# Mutations in a minibinder against a bdelloid VCBS repeat-containing protein

The binding site on this VCBS repeat-containing protein from Bdelloidea poses a problem of mixed chemistry. Its loops and short helices present aromatic rings and a leucine among serines, asparagines, glycines and a few charges. A binder has to cover the nonpolar surfaces while leaving the polar groups either a partner or access to water.

Target sequence: MAQTTYSTDSGPFGMTVVDVNNDSKPDIIVTNLKSNTISVFLNIGNGRFTAQTTYSVGTSPNSVKVVDVNNDSKPDIIVSNVFDNNVGVLLNIGNGTFTAQTTYSTGAGPYNVVINDVNNDGKPDIIVPNSGSNNVGVLLNIGNGTFTSQTTYSTGIHPYSVEVIDVNKDG

Starting binder, 78 residues: QSREEEERIVERQRKRVEEILGKELSEPAVAGIRFLFRIIVEQFGGDFKEAEEYFLRLAEENPEKMRAFLEAFEKAAQ

Predicted starting complex, target first:
Amino acid sequence: MAQTTYSTDSGPFGMTVVDVNNDSKPDIIVTNLKSNTISVFLNIGNGRFTAQTTYSVGTSPNSVKVVDVNNDSKPDIIVSNVFDNNVGVLLNIGNGTFTAQTTYSTGAGPYNVVINDVNNDGKPDIIVPNSGSNNVGVLLNIGNGTFTSQTTYSTGIHPYSVEVIDVNKDG
Amino acid sequence: QSREEEERIVERQRKRVEEILGKELSEPAVAGIRFLFRIIVEQFGGDFKEAEEYFLRLAEENPEKMRAFLEAFEKAAQ
Repeated sequence: MAQTTYSTDSGPFGMTVVDVNNDSKPDIIVTNLKSNTISVFLNIGNGRFTAQTTYSVGTSPNSVKVVDVNNDSKPDIIVSNVFDNNVGVLLNIGNGTFTAQTTYSTGAGPYNVVINDVNNDGKPDIIVPNSGSNNVGVLLNIGNGTFTSQTTYSTGIHPYSVEVIDVNKDG
Repeated sequence: QSREEEERIVERQRKRVEEILGKELSEPAVAGIRFLFRIIVEQFGGDFKEAEEYFLRLAEENPEKMRAFLEAFEKAAQ
């Protein structure tokens, strides 16, 4: 049996592996920088995948995360659009198909996207390190897969440094 | 080595963006160019040539987005 490695966050830049159609088989999601799209390849078993389905996103998409944000038990896609200074949310409408993205403004250079319930309301929120703005943006989940405008918190990070902040780790 | 090549490319990008926008760029704006270029390089698997071509196309095709992007870096430096 070949070794299988899974990541709980976005894997290498531009790819993640996660079950998006509830068939217990990890699917592949990749960003396509030249076309400003994401591609979804559904796993059909034995190392085989469907032909890709593509979705338009913003300019210079970098980080992609997959999480259920509207409590419908279907994982949704969140992408950082670095050149556009926003994040996109694509809602899963079933069988591994997704809506067009809804975008939410961020600060400068949203290098990554982190998902966590930061106000203990049971709804996953979006946290964005605004690397060019030396702050972290928090977009609170309103409950239907929509989010508030960001609230920013200064980080003290050097203006030319980029860090990935994992808010699920204390320390 | 690759740091020196990166700096040469960023300088070329700076000059081209200055031509496109019709103004000289501040040091925070150049930091924005460097930040964006590093992300693009990662997306192209470390291929500096392909990444530079993509960056220049972005700037040429999207001058107002480039202006807004760099202004965000300038604002953050204040």

The binder meets the target with helices 2, 3 and 4. Each round makes one mutation in the template, meaning the best design so far. All structures and changes in binding described here are computed, with none measured in the lab.

Round 1. Phe44Ala removes a ring on binder helix 2 that rests against target Leu33 and Lys34. Once the mutation is made, the predicted interaction is about the same, and the template stays as it is. Alanine makes no steady contact with the target, which suggests that the ring's packing adds little in this design.

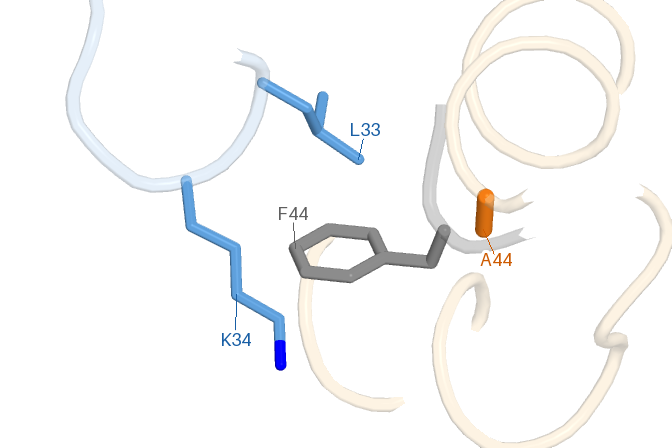
Phe44Ala, with the old side chain in gray, the new one in orange, and target Leu33 and Lys34 in blue. In every panel, a dashed line is a polar contact in that particular model; the text follows the consensus of the predictions, so the two can differ.

Round 2. Phe73Ala trims a helix 4 side chain that lies on target Ala108 and Gly132. The variant's predicted affinity sinks below the template's. The binder can no longer be placed with confidence, perhaps because such small target residues leave a space that takes a large side chain to fill.

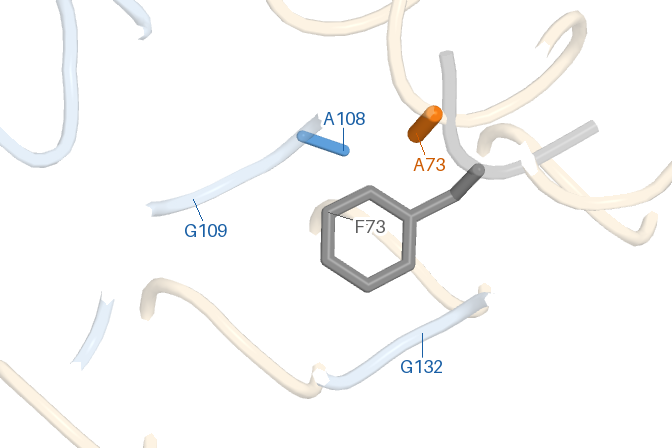
Phe73Ala beside target Ala108, Gly109 and Gly132.

Round 3. Leu36Val shortens a helix 2 residue that touches target Phe83. The computed effect on binding is detrimental. No reliable bound arrangement emerges, so the new contacts are unknown. Valine is still hydrophobic, but it may fall short of the ring, and its branching near the backbone suits a helix less well.

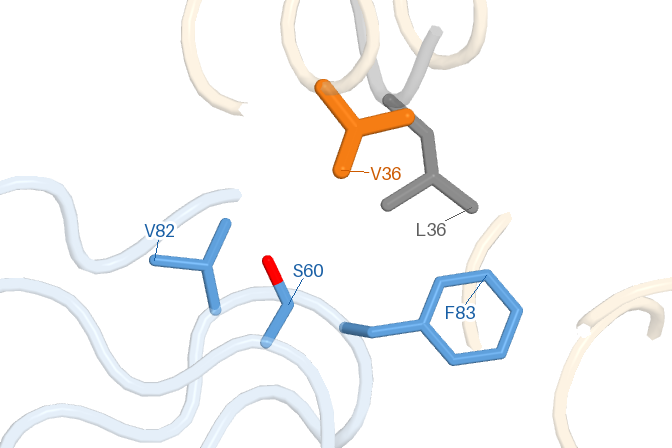
Leu36Val with target Ser60, Val82 and Phe83.

Round 4. Glu42Met replaces a helix 2 acid that lies against target Phe13 with a flexible nonpolar chain. This binder is expected to hold the target about as avidly as the template, which is retained. Methionine settles on target Tyr111 instead, while binder Phe35 loses its contact with that ring, so the gain and the losses may cancel.

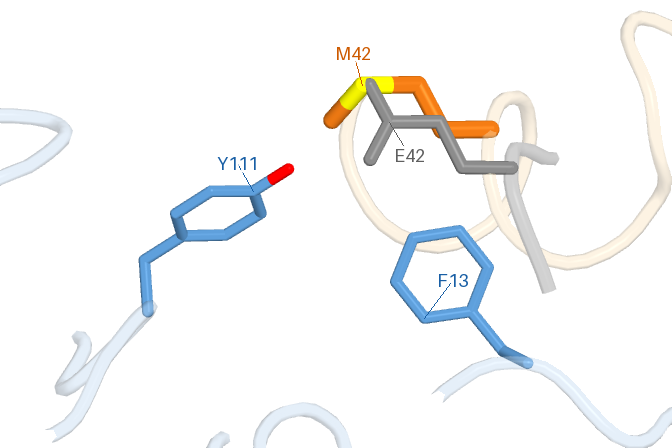
Glu42Met with target Phe13 and Tyr111.

Round 5. Leu58Tyr puts a phenol ring on helix 3, where leucine touches target Phe83. The variant is predicted to bind far less tightly than the template, and its position on the target is uncertain. Binder Leu36, Lys65, Met66 and Phe69 also gather around Phe83, probably leaving too little room for tyrosine.

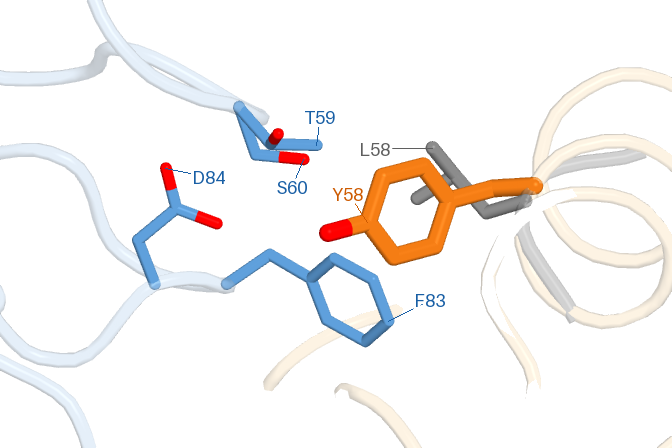
Leu58Tyr laid onto the template's pose, near target Thr59, Ser60, Phe83 and Asp84.

Round 6. Gln43Phe changes a helix 2 residue that touches target Leu33 and hydrogen-bonds to target Asn62. The thing to know about this mutation is that it leaves the predicted interaction about level, so the template stands. The ring keeps the Leu33 contact, but the hydrogen bond goes and binder Phe44 loses touch with Leu33. The added nonpolar surface may just offset those losses.

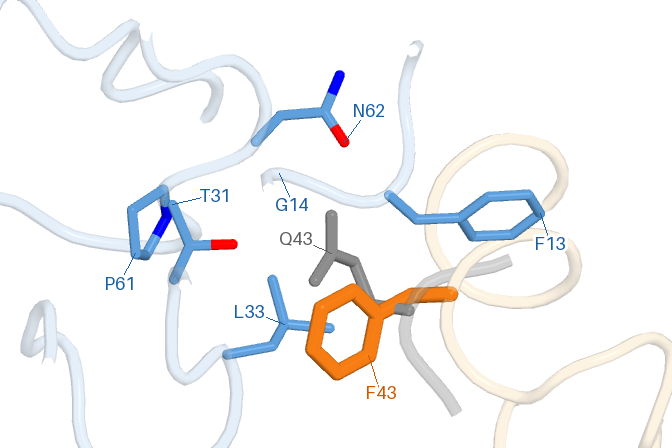
Gln43Phe among target Phe13, Thr31, Leu33, Pro61 and Asn62.

Round 7. Leu36Ser places a small polar residue where leucine meets target Phe83. With serine in place, the modelled interaction is undermined, and no dependable complex is found. Since valine and serine differ in polarity yet both do worse, the likeliest shared cause is the loss of leucine's reach.

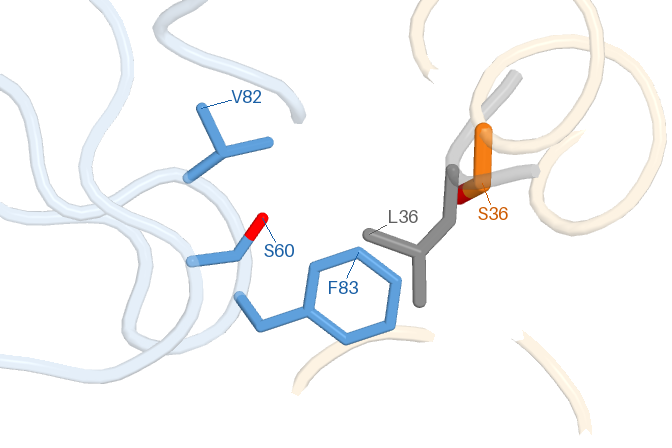
Leu36Ser with target Ser60, Val82 and Phe83.

Round 8. Phe69Leu swaps a helix 4 ring that covers target Val82 and Phe83 for a smaller aliphatic group. Predicted affinity falls far below the template's. The binder has no well-defined placement, and a reasonable inference is that this patch needs the breadth of a ring as well as its hydrophobicity.

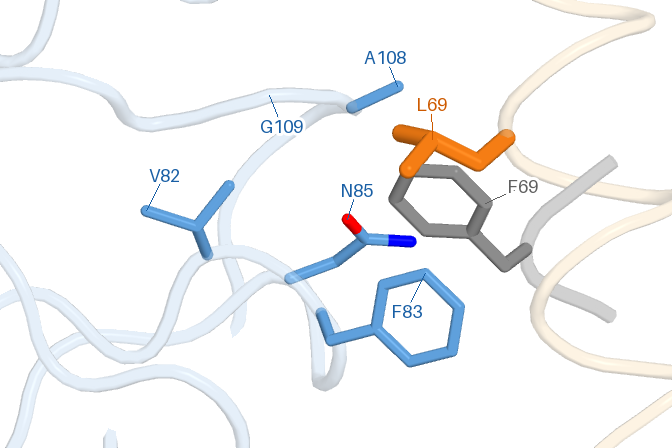
Phe69Leu near target Val82, Phe83, Asn85 and Ala108.

Round 9. Ala72Trp introduces the largest side chain at a point where helix 4 touches target Ala108. The effect on predicted binding is severely detrimental. There is no trustworthy structure to inspect, but two alanines in contact imply a close approach, and an indole would probably force the surfaces apart.

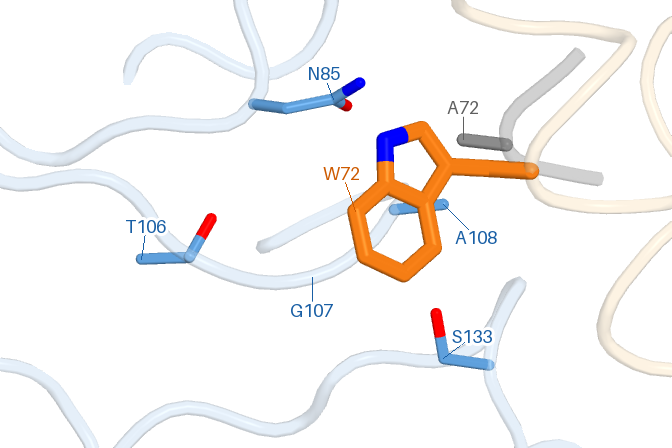
Ala72Trp near target Asn85, Thr106, Gly107, Ala108 and Ser133.

Round 10. Lys65Leu removes the charge from a helix 4 residue that lies along target Phe83 and forms a salt bridge with target Asp84. This binder is expected to bind far less avidly than the template, and it cannot be positioned reliably. Leucine might mimic lysine's hydrocarbon stem, but it offers the aspartate nothing, which is a likely source of the loss.

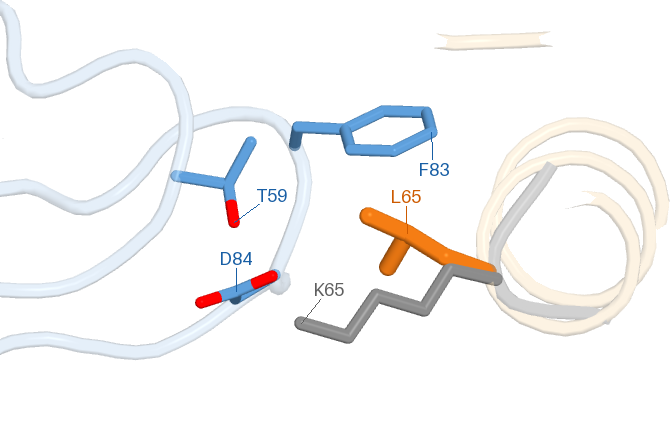
Lys65Leu laid onto the template's pose, beside target Thr59, Phe83 and Asp84.

Round 11. Phe73Pro puts proline in place of the ring that covers target Ala108 and Gly132. By prediction, the variant should bind less tightly than the template. As with alanine here, the bound geometry is uncertain. The missing ring could account for both results, and proline may also disturb helix 4.

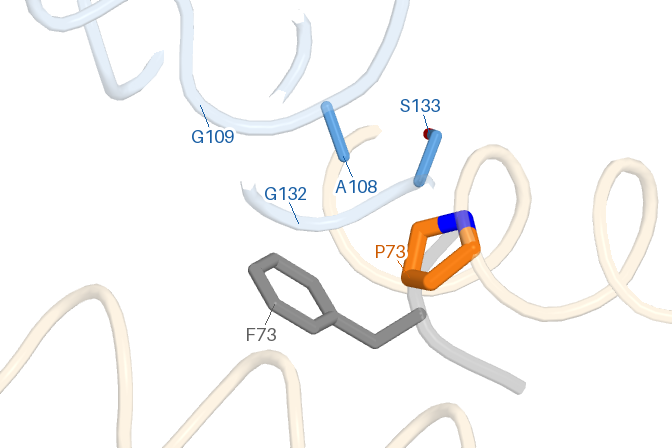
Phe73Pro beside target Ala108, Gly109, Gly132 and Ser133.

Round 12. Ile39Val takes one carbon from a helix 2 residue in contact with target Asn62, Val82 and Tyr111. The main point is that it greatly strengthens the predicted interaction, and the variant becomes the template. Valine still touches Val82 and Tyr111 but no longer Asn62. Binder Gln43 gains a hydrogen bond to target Ser60, while binder Glu42 leaves target Phe13. The smaller residue may let the helix seat better, though these modest shifts do not fully explain so large a gain.

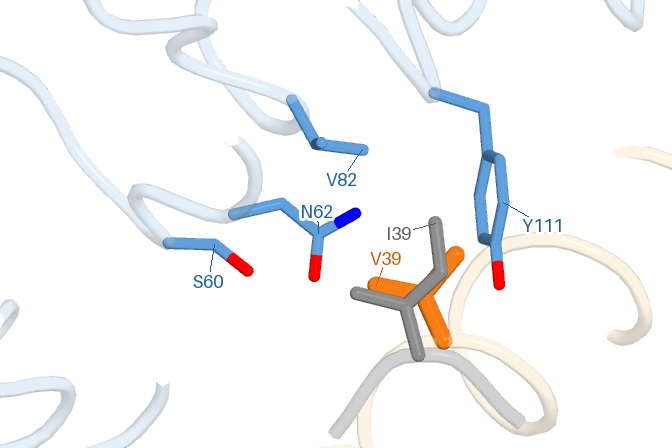
Ile39Val among target Ser60, Asn62, Val82 and Tyr111.

Round 13. Gln43Arg lengthens a side chain that now touches target Phe13 and Leu33 and hydrogen-bonds to target Ser60, Asn62 and the Pro61 backbone. Once it is made, the computed interaction is strengthened, and arginine joins the template. On the target it forms a salt bridge with Asp9, rests against Leu33 and Asn62, and hydrogen-bonds to Thr31, Asn62 and the backbones of Thr31 and Pro61. Binder Tyr54 picks up the bond to Ser60. The many donors of the guanidinium group probably suit this polar pocket better than glutamine's single amide.

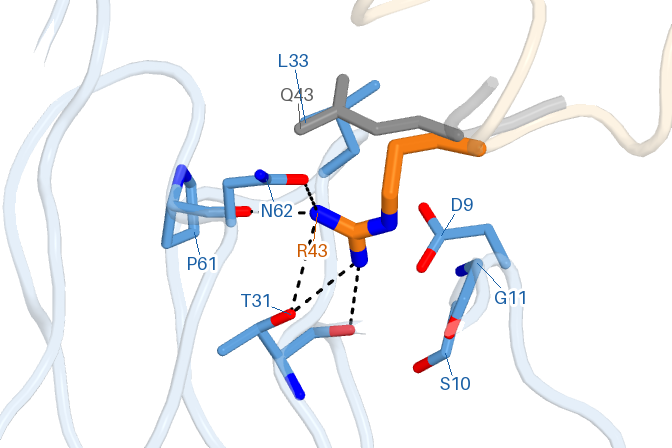
Gln43Arg among target Asp9, Thr31, Leu33, Pro61 and Asn62.

Round 14. Phe69Leu is made again, now alongside Val39 and Arg43, with the original ring still on target Val82 and Phe83. The variant's predicted affinity drops far below the template's. Leucine reaches only Phe83, and binder Glu42 loses a hydrogen bond to target Tyr111. The same result in two backgrounds supports a need for the ring's wider coverage.

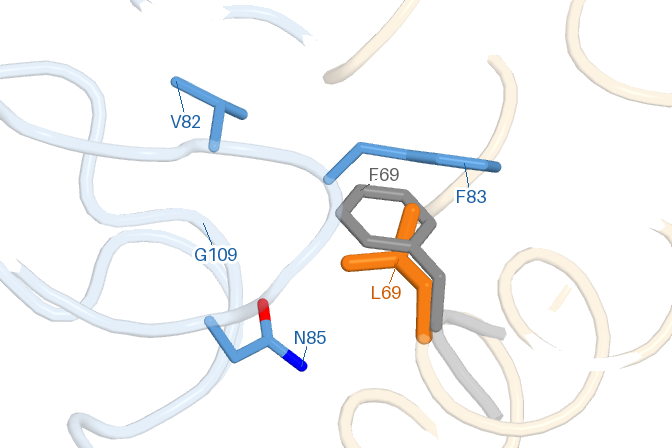
Phe69Leu near target Val82, Phe83, Asn85 and Gly109.

Round 15. Tyr54Asp puts a short acid on helix 3, where tyrosine lies on target Leu33 and hydrogen-bonds to its backbone and to target Ser60. The modelled effect on binding is strongly detrimental. Aspartate makes no lasting target contact, and binder Arg43 loses its bonds to target Thr31 and Pro61. Binder Val39 and Glu42 regain contact with target Val82 and Phe13, respectively, without making up the difference. Tyrosine thus appears both to grip the target and to support the arginine's network.

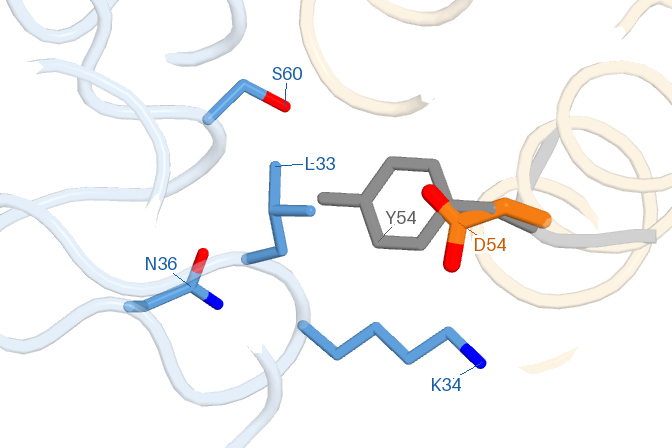
Tyr54Asp with target Leu33, Lys34, Asn36 and Ser60.

Round 16. Ile40Tyr places a phenol on helix 2, where isoleucine touches target Leu33. This binder is expected to bind more avidly than the template and replaces it. Tyrosine keeps the Leu33 contact and extends to target Ser60, both touching it and hydrogen-bonding to it, while binder Phe69 gains contact with target Asn85. A ring tipped with a hydroxyl seems well matched to neighboring leucine and serine side chains.

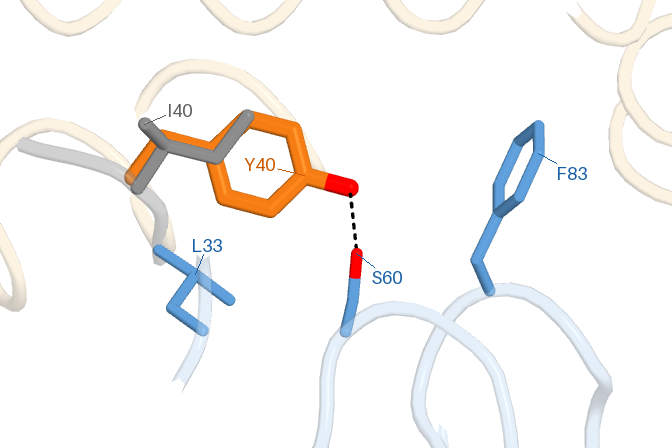
Ile40Tyr with target Leu33, Ser60 and Phe83.

Round 17. Leu58Val shortens the helix 3 leucine that sits against target Phe83. The variant is predicted to bind less tightly than the template. Valine still touches Phe83, and the binder's own Asn62 now does too, so the contacts alone do not explain the decline. Taken with the tyrosine result, it suggests a space fitted closely to leucine.

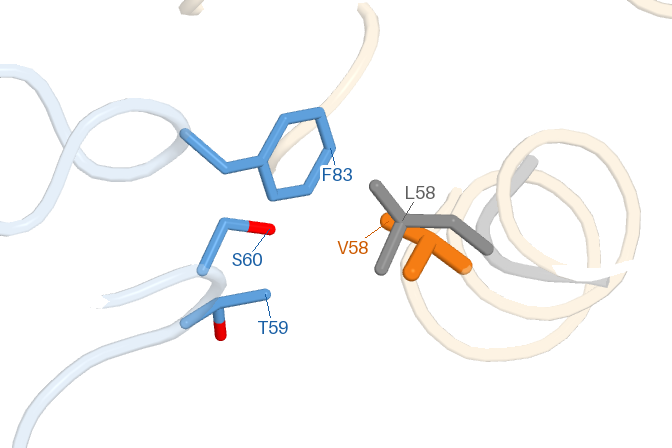
Leu58Val near target Thr59, Ser60 and Phe83.

Round 18. Lys65Tyr replaces the lysine that lies on target Phe83, pairs with target Asp84 and now also hydrogen-bonds to target Thr59. What matters here is that the mutation greatly weakens the predicted interaction, leaving no convincing bound structure. Tyrosine and leucine both lack a positive charge, which points to the salt bridge as the feature neither can replace.

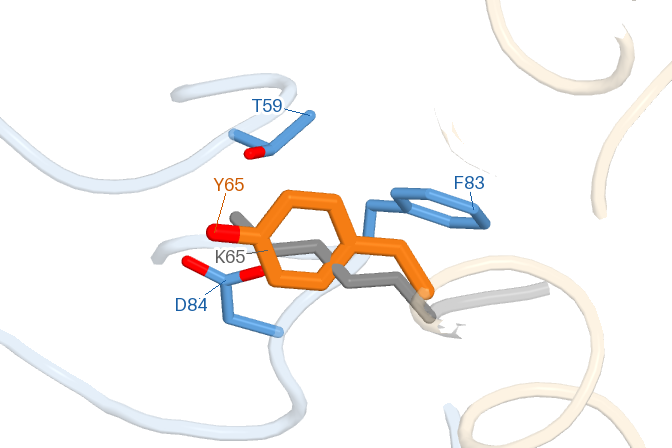
Lys65Tyr laid onto the template's pose, beside target Thr59, Phe83 and Asp84.

The best design is the template from round 16, Ile39Val + Ile40Tyr + Gln43Arg. It is predicted to bind far better than the starting binder, and its interface is modelled with confidence.

Final sequence: QSREEEERIVERQRKRVEEILGKELSEPAVAGIRFLFRVYVERFGGDFKEAEEYFLRLAEENPEKMRAFLEAFEKAAQ

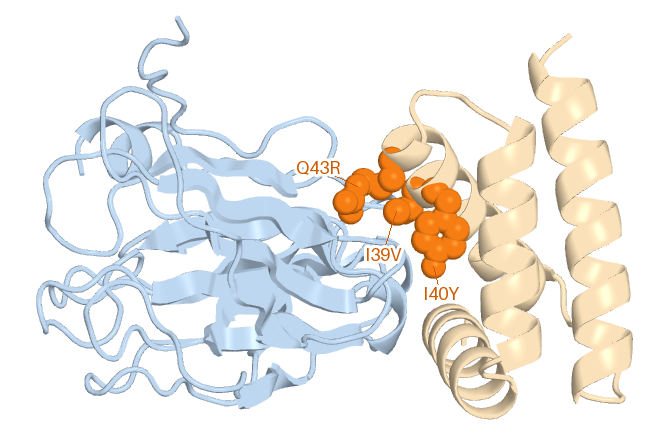
The final complex, with the target in pale blue, the binder in pale orange, and the side chains from Ile39Val + Ile40Tyr + Gln43Arg as orange spheres.

The predictions favor a binder that fits closely around target Phe83, here through Leu36, Leu58, Lys65, Met66 and Phe69. Among the residues tried, leucine is preferred at 36 and 58, an aromatic ring at 69, and at 65 a long, positive side chain that reaches target Asp84. Further along helix 4, the surface around target Ala108 and Gly132 favors a small residue at binder position 72 and a broad ring at 73.

Around target Leu33 and Ser60, the predictions favor side chains that combine packing with hydrogen bonding: tyrosines at binder positions 40 and 54, and arginine at 43. In the final model that arginine bonds to target Thr31, Asn62 and several backbone groups, while its salt bridge to Asp9 is absent, so the hydrogen bonds look like its steadier contribution. Beside target Tyr111, valine is favored over isoleucine at binder position 39. Positions 42 and 44 appear more forgiving, though each has only one test, in the starting design.

The changes to avoid, by these predictions, are shrinking the hydrophobic residues at binder positions 36, 58, 69 and 73, adding bulky rings at 58 or 72, removing the charge at 65, and trading the tyrosine at 54 for a short acid.